The target is competence protein ComFB from Piscirickettsiaceae, possibly a single domain of it.

Target sequence: MAMDTVHNYYERLIFNEIKEKYGDNIDENQAADMACIALNRIAPRYIRYDIDMSFYMSTDEHWEIQKRVTKAVKKAYKKVKD

Starting antibody Fv, with heavy (HC) and light (LC) chains each numbered sequentially: VH: QVQLQESGPGLVKPSETLSLTCTVSGGSISLFIDSLGWIRQPPGKGLEWIGSIHFAGFTLYNPSLKSRVTISVDTSKNQFSLKMNSMTAADTAVYYCARERLTKKKKKKKERGGLDTYWGQGTLVTVSS VL: QSALTQPPSVSGAPGQRVAISCTGSSAEIRLSKFLHWYQQLPRTAPKLLIYGVSNRASGVPDRFSGSQSGTSASLVITGLQPEDEADYFCQSIDAETYALVFGTGTKVTVL

Co-folded model of the target and the binder:
């Protein structure tokens, strides 16, 4: 369904960062809390297809998105551990 | 000194499933800045892209192979894998794993995006009765 | 299915200039940041020479250059040397399917 494709581009990026960098140090509830905290720290980018954004995005823009995700998830981790 | 190495069987029977693993050493995998791919080359012929896990972690497949190919990654093991079902003699080829990494390159006082690539040495997979 | 067509072979004497064309539909060529050239020496994996039409990869001599005009791309080797004898492949992306597409390959022979 067309509406099922609508999502925030940052969702997959944030979920992957949480799992790959912090997964060994957190439980499922902490991961979910981190996702909420991190997603709320980044202005959403609603799109239908990740591939369109990824292929047309400049390398500089790609690096900036990586920095935003890394920073937001790091701050979320500190919040769930304090 | 990033290195990629394919591992898996060199001989597969017709109709069976090929499983290959690529191990990355000398560095880590990043789903944000890496594209991780599988490419094959029949002996004496050209290169055919099989599929990739593209930057930001979504997977793309060659449309002609999509129905029988699965690519996966385990970043904690620095490995990514290929499964290809229903092998036939036409699938005999050297199979390569490859990583493309987005980099920052300095050029004339500006920091600009660049690309580094790393390929495995390749592994011959023969499909024969 | 998308295809990128290259001449099967080109040749030149040492010191000369050779050019290799890569031609496809406008969909494949319009994504020029994905237009790459690879060199493949016998029994080895391909090596990136040029990325994004004209950017030389690290360690690639400046006698290798790339360009694009419309639906056609070109790799030029000036000052041809014996070690340049290899197969050369272009690569791009089908803009409609996002599939990676390799060219048919060109064997460069140094006379």
């Amino acid at each position: 369904m067309a509406m099922d494709t609508v999502h925030n581009y940052y969702e997959r990026l944030i979920f992957n960062e949480i799992k790959e960098k912090y997964g060994d140090n957190i439980d499922e509830n902490q991961a979910a809390d981190m996702a909420c905290i991190a997603l709320n720290r980044i202005a959403p980018r609603y799109i239908r297809y990740d591939i369109d954004m990824s292929f047309y995005m400049s390398t500089d823009e790609h690096w900036e998105i990586q920095k935003r995700v890394t920073k937001a998830v790091k701050k979320a981790y500190k919040k769930v551990k304090d | 000194q990033v290195q990629l190495q394919e591992s898996g069987p060199g001989l597969v029977k017709p109709s069976e499933t090929l499983s290959l693993t690529c191990t990355v050493s000398g560095g880590s995998i990043s789903l944000f800045i890496d594209s991780l791919g599988w490419i094959r080359q029949p002996p004496g012929k050209g290169l055919e892209w099989i599929g990739s896990i593209h930057f930001a972690g979504f997977t793309l497949y060659n449309p002609s192979l999509k129905s029988r190919v699965t690519i996966s990654v385990d970043t904690s093991k620095n490995q990514f894998s290929l499964k290809m079902n229903s092998m036939t003699a036409a699938d005999t080829a050297v199979y390569y794993c490859a990583r493309e990494r987005l980099t920052k390159k300095k050029k004339k006082k500006k920091e600009r995006g660049g690309l580094d690539t790393y390929w495995g040495q390749g592994t011959l997979v023969t499909v024969s009765s | 299915q998308s295809a990128l067509t290259q001449p099967p072979s080109v040749s030149g004497a040492p010191g000369q200039r050779v050019a290799i064309s890569c031609t496809g539909s406008s969909a494949e060529i319009r994504l020029s940041k994905f237009l790459h050239w690879y060199q493949q020496l016998p029994r080895t994996a391909p090596k990136l020479l040029i990325y994004g039409v004209s950017n030389r990869a690290s360690g690639v001599p400046d006698r290798f250059s790339g360009s694009q005009s419309g639906t056609s791309a070109s790799l030029v080797i000036t000052g041809l040397q014996p070690e340049d004898e290899a197969d050369y492949f272009c690569q791009s992306i089908d803009a409609e399917t996002y599939a990676l597409v390799f060219g048919t390959g060109t064997k460069v022979t140094v006379l």

All structures and effects on binding here are a model's predictions, presumably reasonable but not measured.

## Step 1: HC 54

The first change is HC histidine 54 to isoleucine, in CDR-H2, where the histidine hydrogen-bonds to the target's Ser54. Versus the starting design, the variant is predicted to bind far better, and it becomes the baseline. The isoleucine packs against target Ile51 and Phe55, and HC Ser30 gains a hydrogen bond to target Gln66. Covering this hydrophobic patch is probably worth more than the histidine's polar contact.

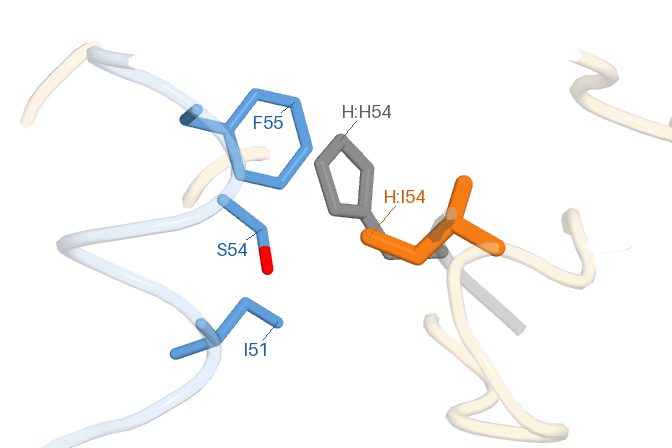
HC histidine 54 to isoleucine beside target Ile51, Ser54 and Phe55, with the old side chain gray, the new one orange and target residues blue. Dashes in these pictures mark polar contacts in a single prediction; the text follows the consensus of the predictions, so the two can differ.

## Step 2: LC 33 and 98

This step combines LC lysine 33 to asparagine with LC tyrosine 98 to arginine. The lysine, in CDR-L1, hydrogen-bonds to the target backbone at Phe55 and Met57. The tyrosine, in CDR-L3, lies against target Ile51, Asp52 and Phe55 and hydrogen-bonds to Asp52. If both changes go ahead, the baseline is expected to remain much the better binder. The variant has no reliable predicted pose, so its contacts are unknown and neither change can yet be singled out.

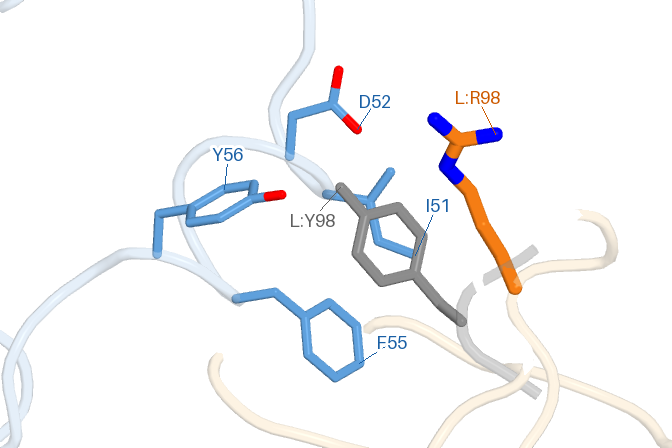
LC tyrosine 98 to arginine, overlaid on the earlier design's pose, with target Ile51, Asp52, Phe55 and Tyr56.

## Step 3: HC 54 and LC 31

Next come HC isoleucine 54 to glutamine and LC leucine 31 to tyrosine. The isoleucine covers target Ile51 and Phe55, while the leucine, in CDR-L1, rests on target Tyr56. What the pair produces is much weaker predicted binding. The glutamine makes no consistent contact, and the tyrosine meets target Phe55 instead of Tyr56. A polar residue at HC 54 plausibly undoes the gain of step 1, although the light-chain change may also contribute.

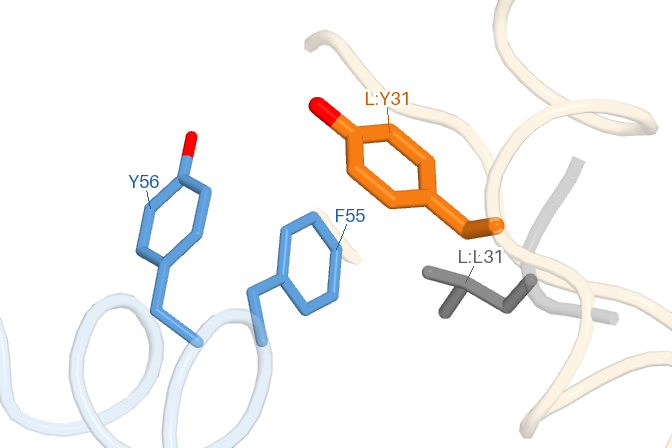
LC leucine 31 to tyrosine, with target Phe55 and Tyr56.

## Step 4: HC 56 and 58

CDR-H2 receives HC alanine 56 to asparagine and HC phenylalanine 58 to tyrosine. The alanine only grazes target Arg12, Leu13 and Asn16, and the phenylalanine packs against target Arg12 and Asp50. Together the changes make predicted binding weaker. The asparagine contacts Arg12 and Leu13, and the tyrosine adds a hydrogen bond to Asp50, but HC Ser30 and HC Ile33 lose their contacts with target Gln66 and His62, respectively. Extra bulk in this loop may unsettle neighboring CDR-H1.

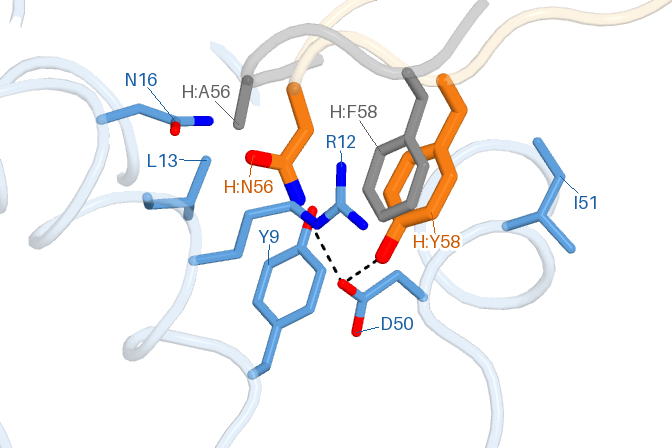
HC alanine 56 to asparagine and HC phenylalanine 58 to tyrosine, with target residues including Arg12, Leu13, Asn16 and Asp50.

## Step 5: LC 33

LC lysine 33 to asparagine is now tested alone, replacing the residue that bonds to the target backbone at Phe55 and Met57. The change seems to hurt predicted binding severely, and again the model cannot place the binder with confidence. Asparagine is shorter and uncharged, so it probably cannot reach and hold this target loop as lysine does. This change could account for step 2 by itself, leaving the effect of LC Arg98 unknown.

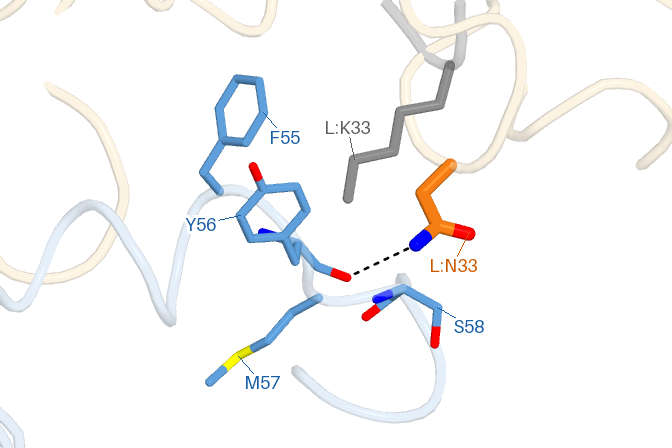
LC lysine 33 to asparagine, with target Phe55, Tyr56, Met57 and Ser58.

## Step 6: HC 103

HC threonine 103 to valine alters a CDR-H3 residue that only brushes target Thr59 and Trp63. It seems to diminish predicted affinity. The valine likewise hardly meets Trp63, yet the pose shifts, and HC Phe32 moves off target Ile65 and Gln66 and onto Asn16. Local contacts do not explain the result, though the threonine hydroxyl may help shape the loop.

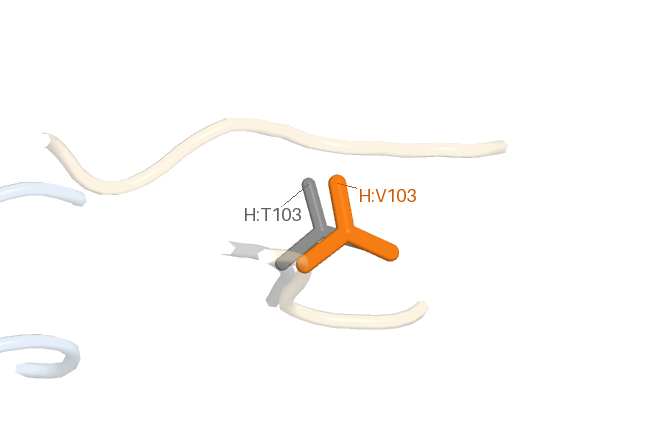
HC threonine 103 to valine, with the old binder overlaid on the new pose and no target residue near enough to draw.

## Step 7: HC 32

In CDR-H1, the change is HC phenylalanine 32 to asparagine. The ring packs against target Leu13, Ile65, Gln66 and Val69, and the backbone hydrogen-bonds to target His62. Versus the baseline, this variant is predicted to bind far better, and it is carried forward.

The asparagine keeps the Leu13 and His62 contacts and hydrogen-bonds to target Asn16 and the Leu13 backbone. The pose shifts, and both HC Ser30 and the backbone of HC Leu31 now bond to target Glu20. A small amide apparently lets the loop settle along this helix and satisfy polar groups that the ring cannot.

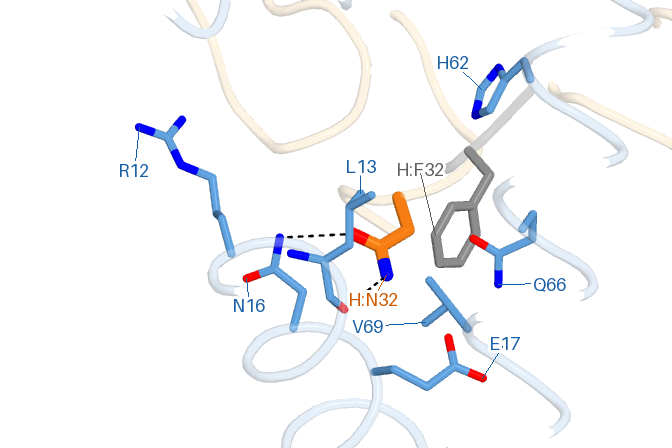
HC phenylalanine 32 to asparagine, with target residues including Leu13, Asn16, His62, Gln66 and Val69.

## Step 8: HC 30 and 102

HC serine 30 to asparagine is paired with HC leucine 102 to glutamine. The serine bonds to target Glu20, and the leucine, in CDR-H3, sits against target His62, Trp63 and Gln66. If these changes go ahead, the baseline is predicted to stay well in front. The asparagine finds no stable partner, the glutamine retains only His62, and HC Leu31 loses its backbone bond to Glu20. Disruption around Glu20 is a plausible cause, but the two effects cannot be separated.

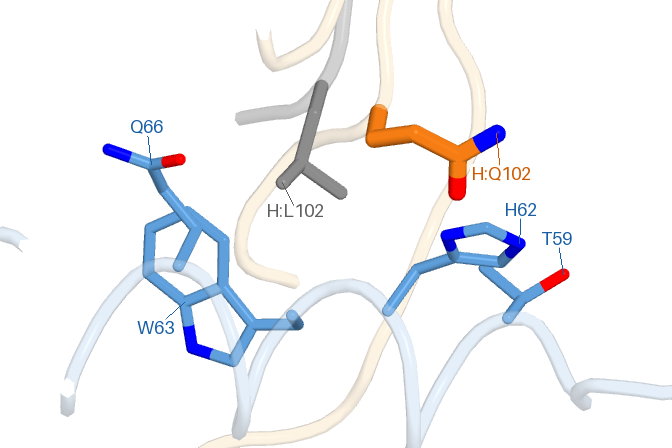
HC leucine 102 to glutamine, with target Thr59, His62, Trp63 and Gln66.

## Step 9: HC 102

HC leucine 102 to threonine again replaces the side chain lying against target His62, Trp63 and Gln66. What it produces is weaker predicted binding. The threonine still touches His62 and Trp63 and adds a hydrogen bond to His62, but no longer reaches Gln66. A polar, beta-branched side chain may sit awkwardly against these rings, despite the new bond.

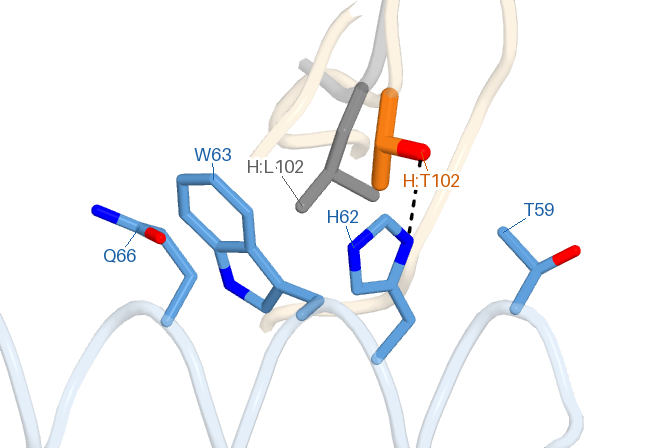
HC leucine 102 to threonine, with target Thr59, His62, Trp63 and Gln66.

## Step 10: HC 31

HC leucine 31 to asparagine changes a residue that packs on target Asn16 and bonds through its backbone to target Glu20. It makes binding weaker in the model. The asparagine adds a side-chain bond to Glu20 but gives up the packing on Asn16, and LC Ala95 loses contact with target Tyr56. Since Glu20 already has partners, another probably offers little in return.

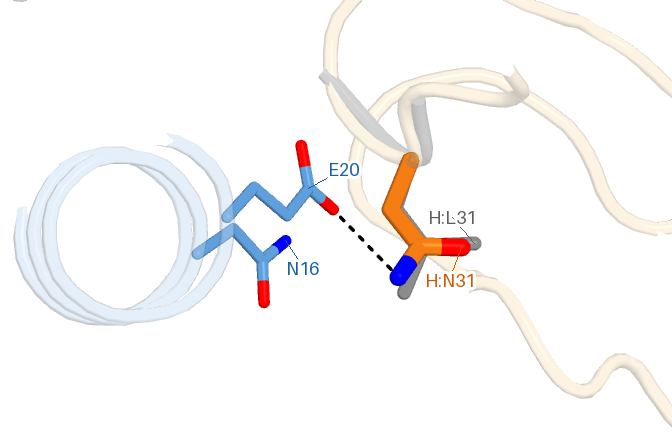
HC leucine 31 to asparagine, with target Asn16 and Glu20.

## Step 11: HC 32

HC asparagine 32 to leucine replaces the amide that bonds to target Asn16 and the Leu13 backbone. The change seems to hurt predicted binding badly. The leucine keeps the backbone bond to target His62 and leans on Gln66, but the amide's bonds vanish, as does that between HC Ser30 and target Glu20. Because leucine is close to asparagine in size, the gain in step 7 probably depends on hydrogen bonding as well as on removing the ring.

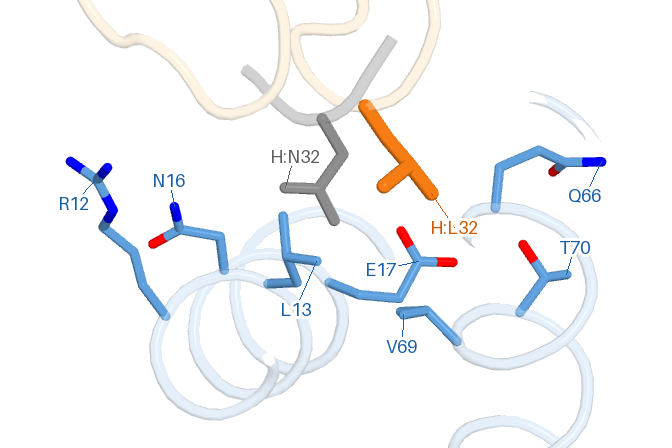
HC asparagine 32 to leucine, with target residues including Leu13, Asn16 and Gln66.

## Step 12: HC 57

HC glycine 57 to tyrosine places a ring in CDR-H2 where the glycine scarcely contacts target Arg12. It seems to diminish modelled affinity. The tyrosine packs against Arg12, but HC Ile54 leaves target Ser54, and LC Lys33 replaces LC Ala95 against target Tyr56. Glycine may permit a backbone turn that a larger residue strains.

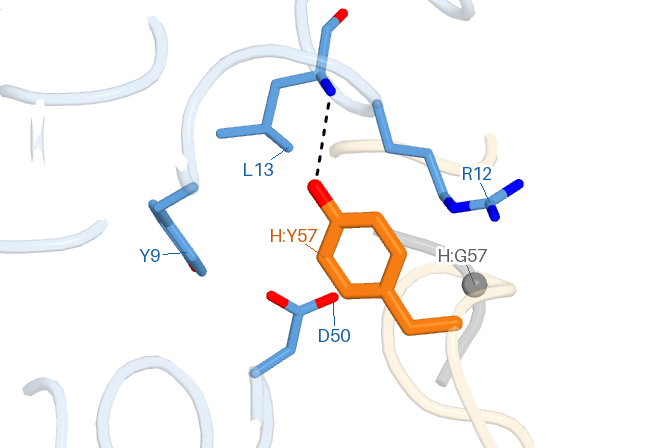
HC glycine 57 to tyrosine, with target Tyr9, Arg12, Leu13 and Asp50.

## Step 13: LC 51 and 95

The changes are LC tyrosine 51 to tryptophan and LC alanine 95 to glycine. The framework tyrosine rests on target Thr59, while the alanine, in CDR-L3, touches target Tyr56 and bonds to it through its backbone. Versus the baseline, the variant is predicted to bind about equally well, and it is not kept. The tryptophan still covers Thr59, and the glycine has no lasting contact. LC Leu31 now meets Tyr56, which may compensate.

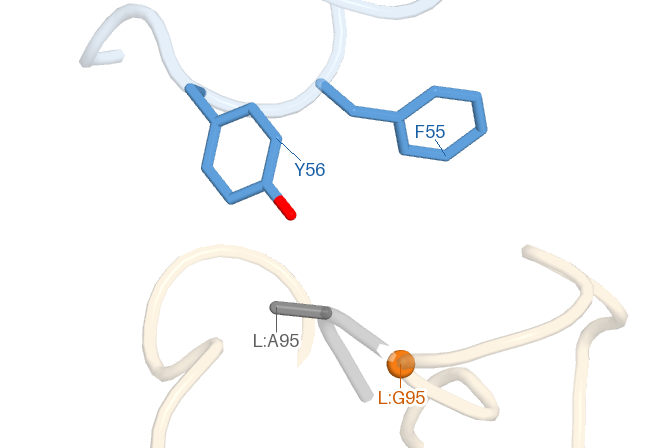
LC alanine 95 to glycine, with target Phe55 and Tyr56.

## Step 14: HC 112

HC arginine 112 to lysine changes a CDR-H3 residue that forms a salt bridge with target Asp60. If it goes ahead, the baseline is expected to be roughly matched as a binder, so the arginine stays. The lysine only skims target Asp60 and Trp63. Either the salt bridge contributes little or a nearby positive charge suffices.

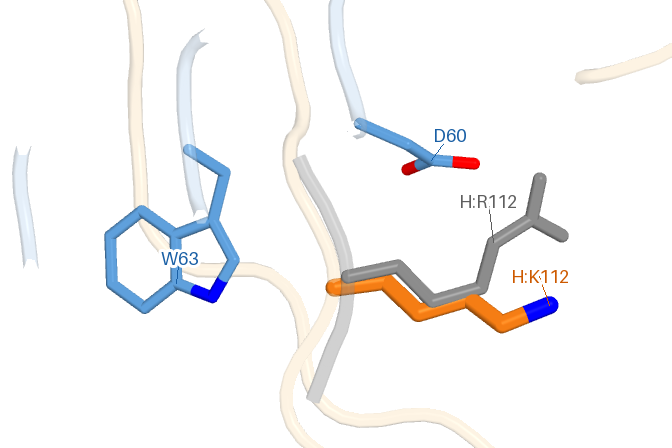
HC arginine 112 to lysine, with target Asp60 and Trp63.

## Step 15: HC 102

HC leucine 102 to glycine removes the side chain facing target His62, Trp63 and Gln66. What it produces is essentially unaltered predicted binding, and the baseline stands. The pose shifts, the glycine backbone bonds to Trp63, and HC Asn32 and HC Ile33 pick up Gln66 and Trp63, respectively. Leucine's packing therefore appears replaceable. Glycine may allow a compensating adjustment that threonine and glutamine do not.

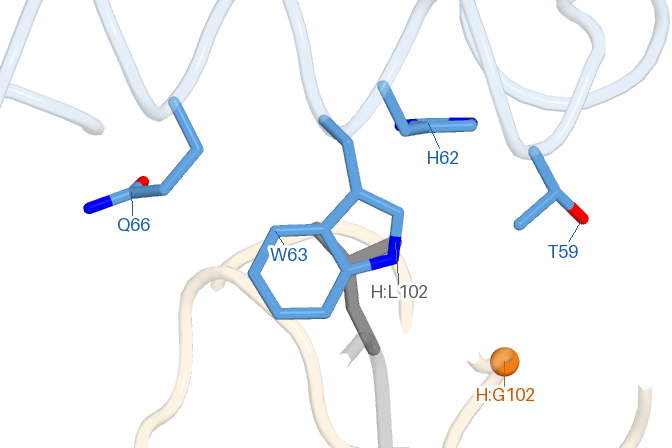
HC leucine 102 to glycine, with target Thr59, His62, Trp63 and Gln66.

## Step 16: HC 32

HC asparagine 32 to aspartate keeps the shape of the residue bonded to target Asn16 and the Leu13 backbone but adds a negative charge. It makes predicted binding much weaker. The aspartate loses those bonds, touches target Gln66 and lies near target Glu17 and Glu20. The likely reasons are repulsion from these glutamates and the inability of a carboxylate to donate a hydrogen bond.

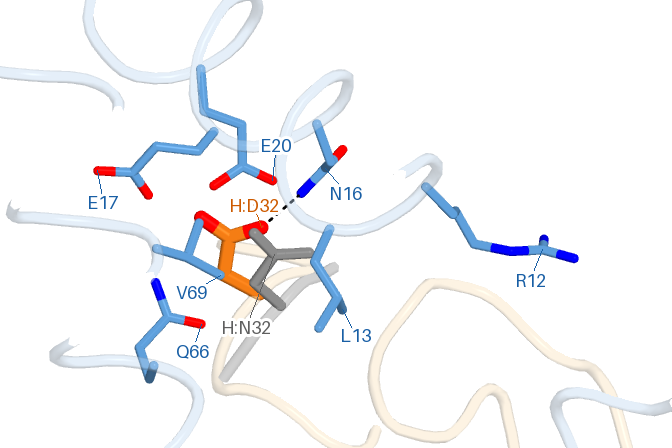
HC asparagine 32 to aspartate, with target residues including Leu13, Asn16, Glu17 and Glu20.

## Step 17: HC 56 and LC 34

HC alanine 56 to glycine accompanies LC phenylalanine 34 to tyrosine. The alanine touches target Leu13 and bonds through its backbone to Arg12, while the phenylalanine, in CDR-L1, packs on target Tyr56. The pair seems to matter little for predicted binding and is not adopted. The glycine backbone bonds to target Asn16 instead, and the tyrosine has no persistent contact. New CDR-H3 contacts with target Thr59, Asp60 and Trp63 may offset the losses.

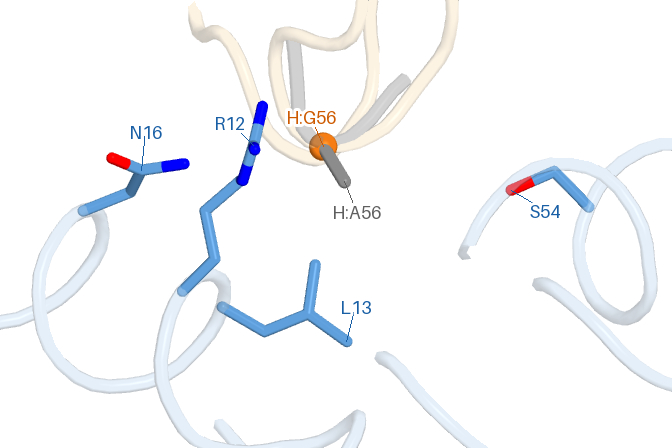
HC alanine 56 to glycine, with target Arg12, Leu13, Asn16 and Ser54.

## Step 18: HC 58 and LC 93

HC phenylalanine 58 to serine is combined with LC isoleucine 93 to tyrosine. The phenylalanine now lies against target Ile51, and the isoleucine, in CDR-L3, against target Phe55. The pair seems to enhance predicted affinity and becomes the baseline.

The serine hydrogen-bonds to target Arg12 and Asp50, the tyrosine spreads across target Ile51, Phe55 and Tyr56, and HC Ile54 regains Ile51. A small hydroxyl plausibly suits the charged residues, while the new ring covers the hydrophobic patch. Neither change is tested alone, so they share the credit.

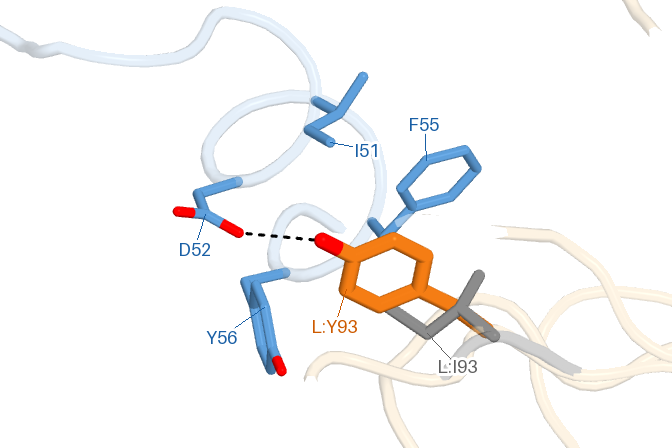
LC isoleucine 93 to tyrosine, with the old binder overlaid on the new pose, beside target Ile51, Asp52, Phe55 and Tyr56.

## The resulting design

The best design carries HC Asn32, HC Ile54, HC Ser58 and LC Tyr93. Its interface is modelled with confidence, and it is predicted to bind far better than the starting antibody.

Final sequence: VH: QVQLQESGPGLVKPSETLSLTCTVSGGSISLNIDSLGWIRQPPGKGLEWIGSIIFAGSTLYNPSLKSRVTISVDTSKNQFSLKMNSMTAADTAVYYCARERLTKKKKKKKERGGLDTYWGQGTLVTVSS VL: QSALTQPPSVSGAPGQRVAISCTGSSAEIRLSKFLHWYQQLPRTAPKLLIYGVSNRASGVPDRFSGSQSGTSASLVITGLQPEDEADYFCQSYDAETYALVFGTGTKVTVL

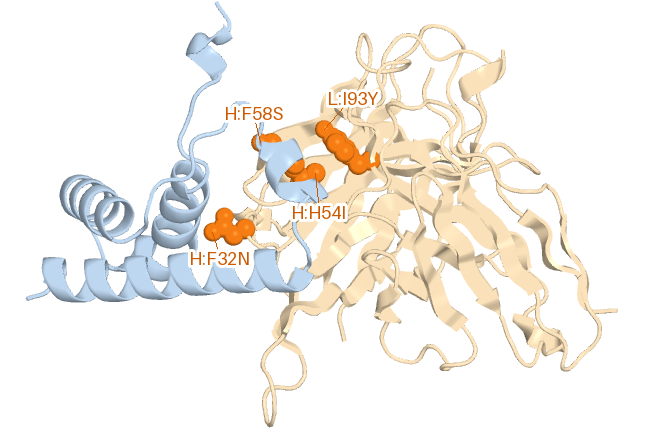
The final complex, with the target pale blue, the binder pale orange and side chains that differ from the start as orange spheres.

The predictions favor hydrophobic cover for target Ile51, Phe55 and Tyr56, supplied by HC Ile54 and LC Tyr93 with help from HC Leu60 and LC Tyr98. Beside this patch they favor the long, positive LC Lys33, which in the final model bonds backbone to backbone with target Phe55 and forms a salt bridge with Glu61.

Along the target helix bearing Leu13, Asn16 and Glu20, the preference is for small, neutral hydrogen-bond donors, HC Asn32 and HC Ser30, with HC Leu31 packing between them. HC Ser58 appears to suit target Arg12 and Asp50, on the evidence of a paired change. CDR-H3 covers the target from Thr59 to Trp63 and tolerates glycine at HC 102 or lysine at HC 112, without predicted gain.

The predictions argue against hydrophobic or acidic residues at HC 32, polar residues at HC 54, shortening LC Lys33 to asparagine, added bulk at HC 57 and valine at HC 103. They also discourage trading packing for an extra hydrogen bond at HC 31 or HC 102, since a new bond does not by itself improve predicted binding.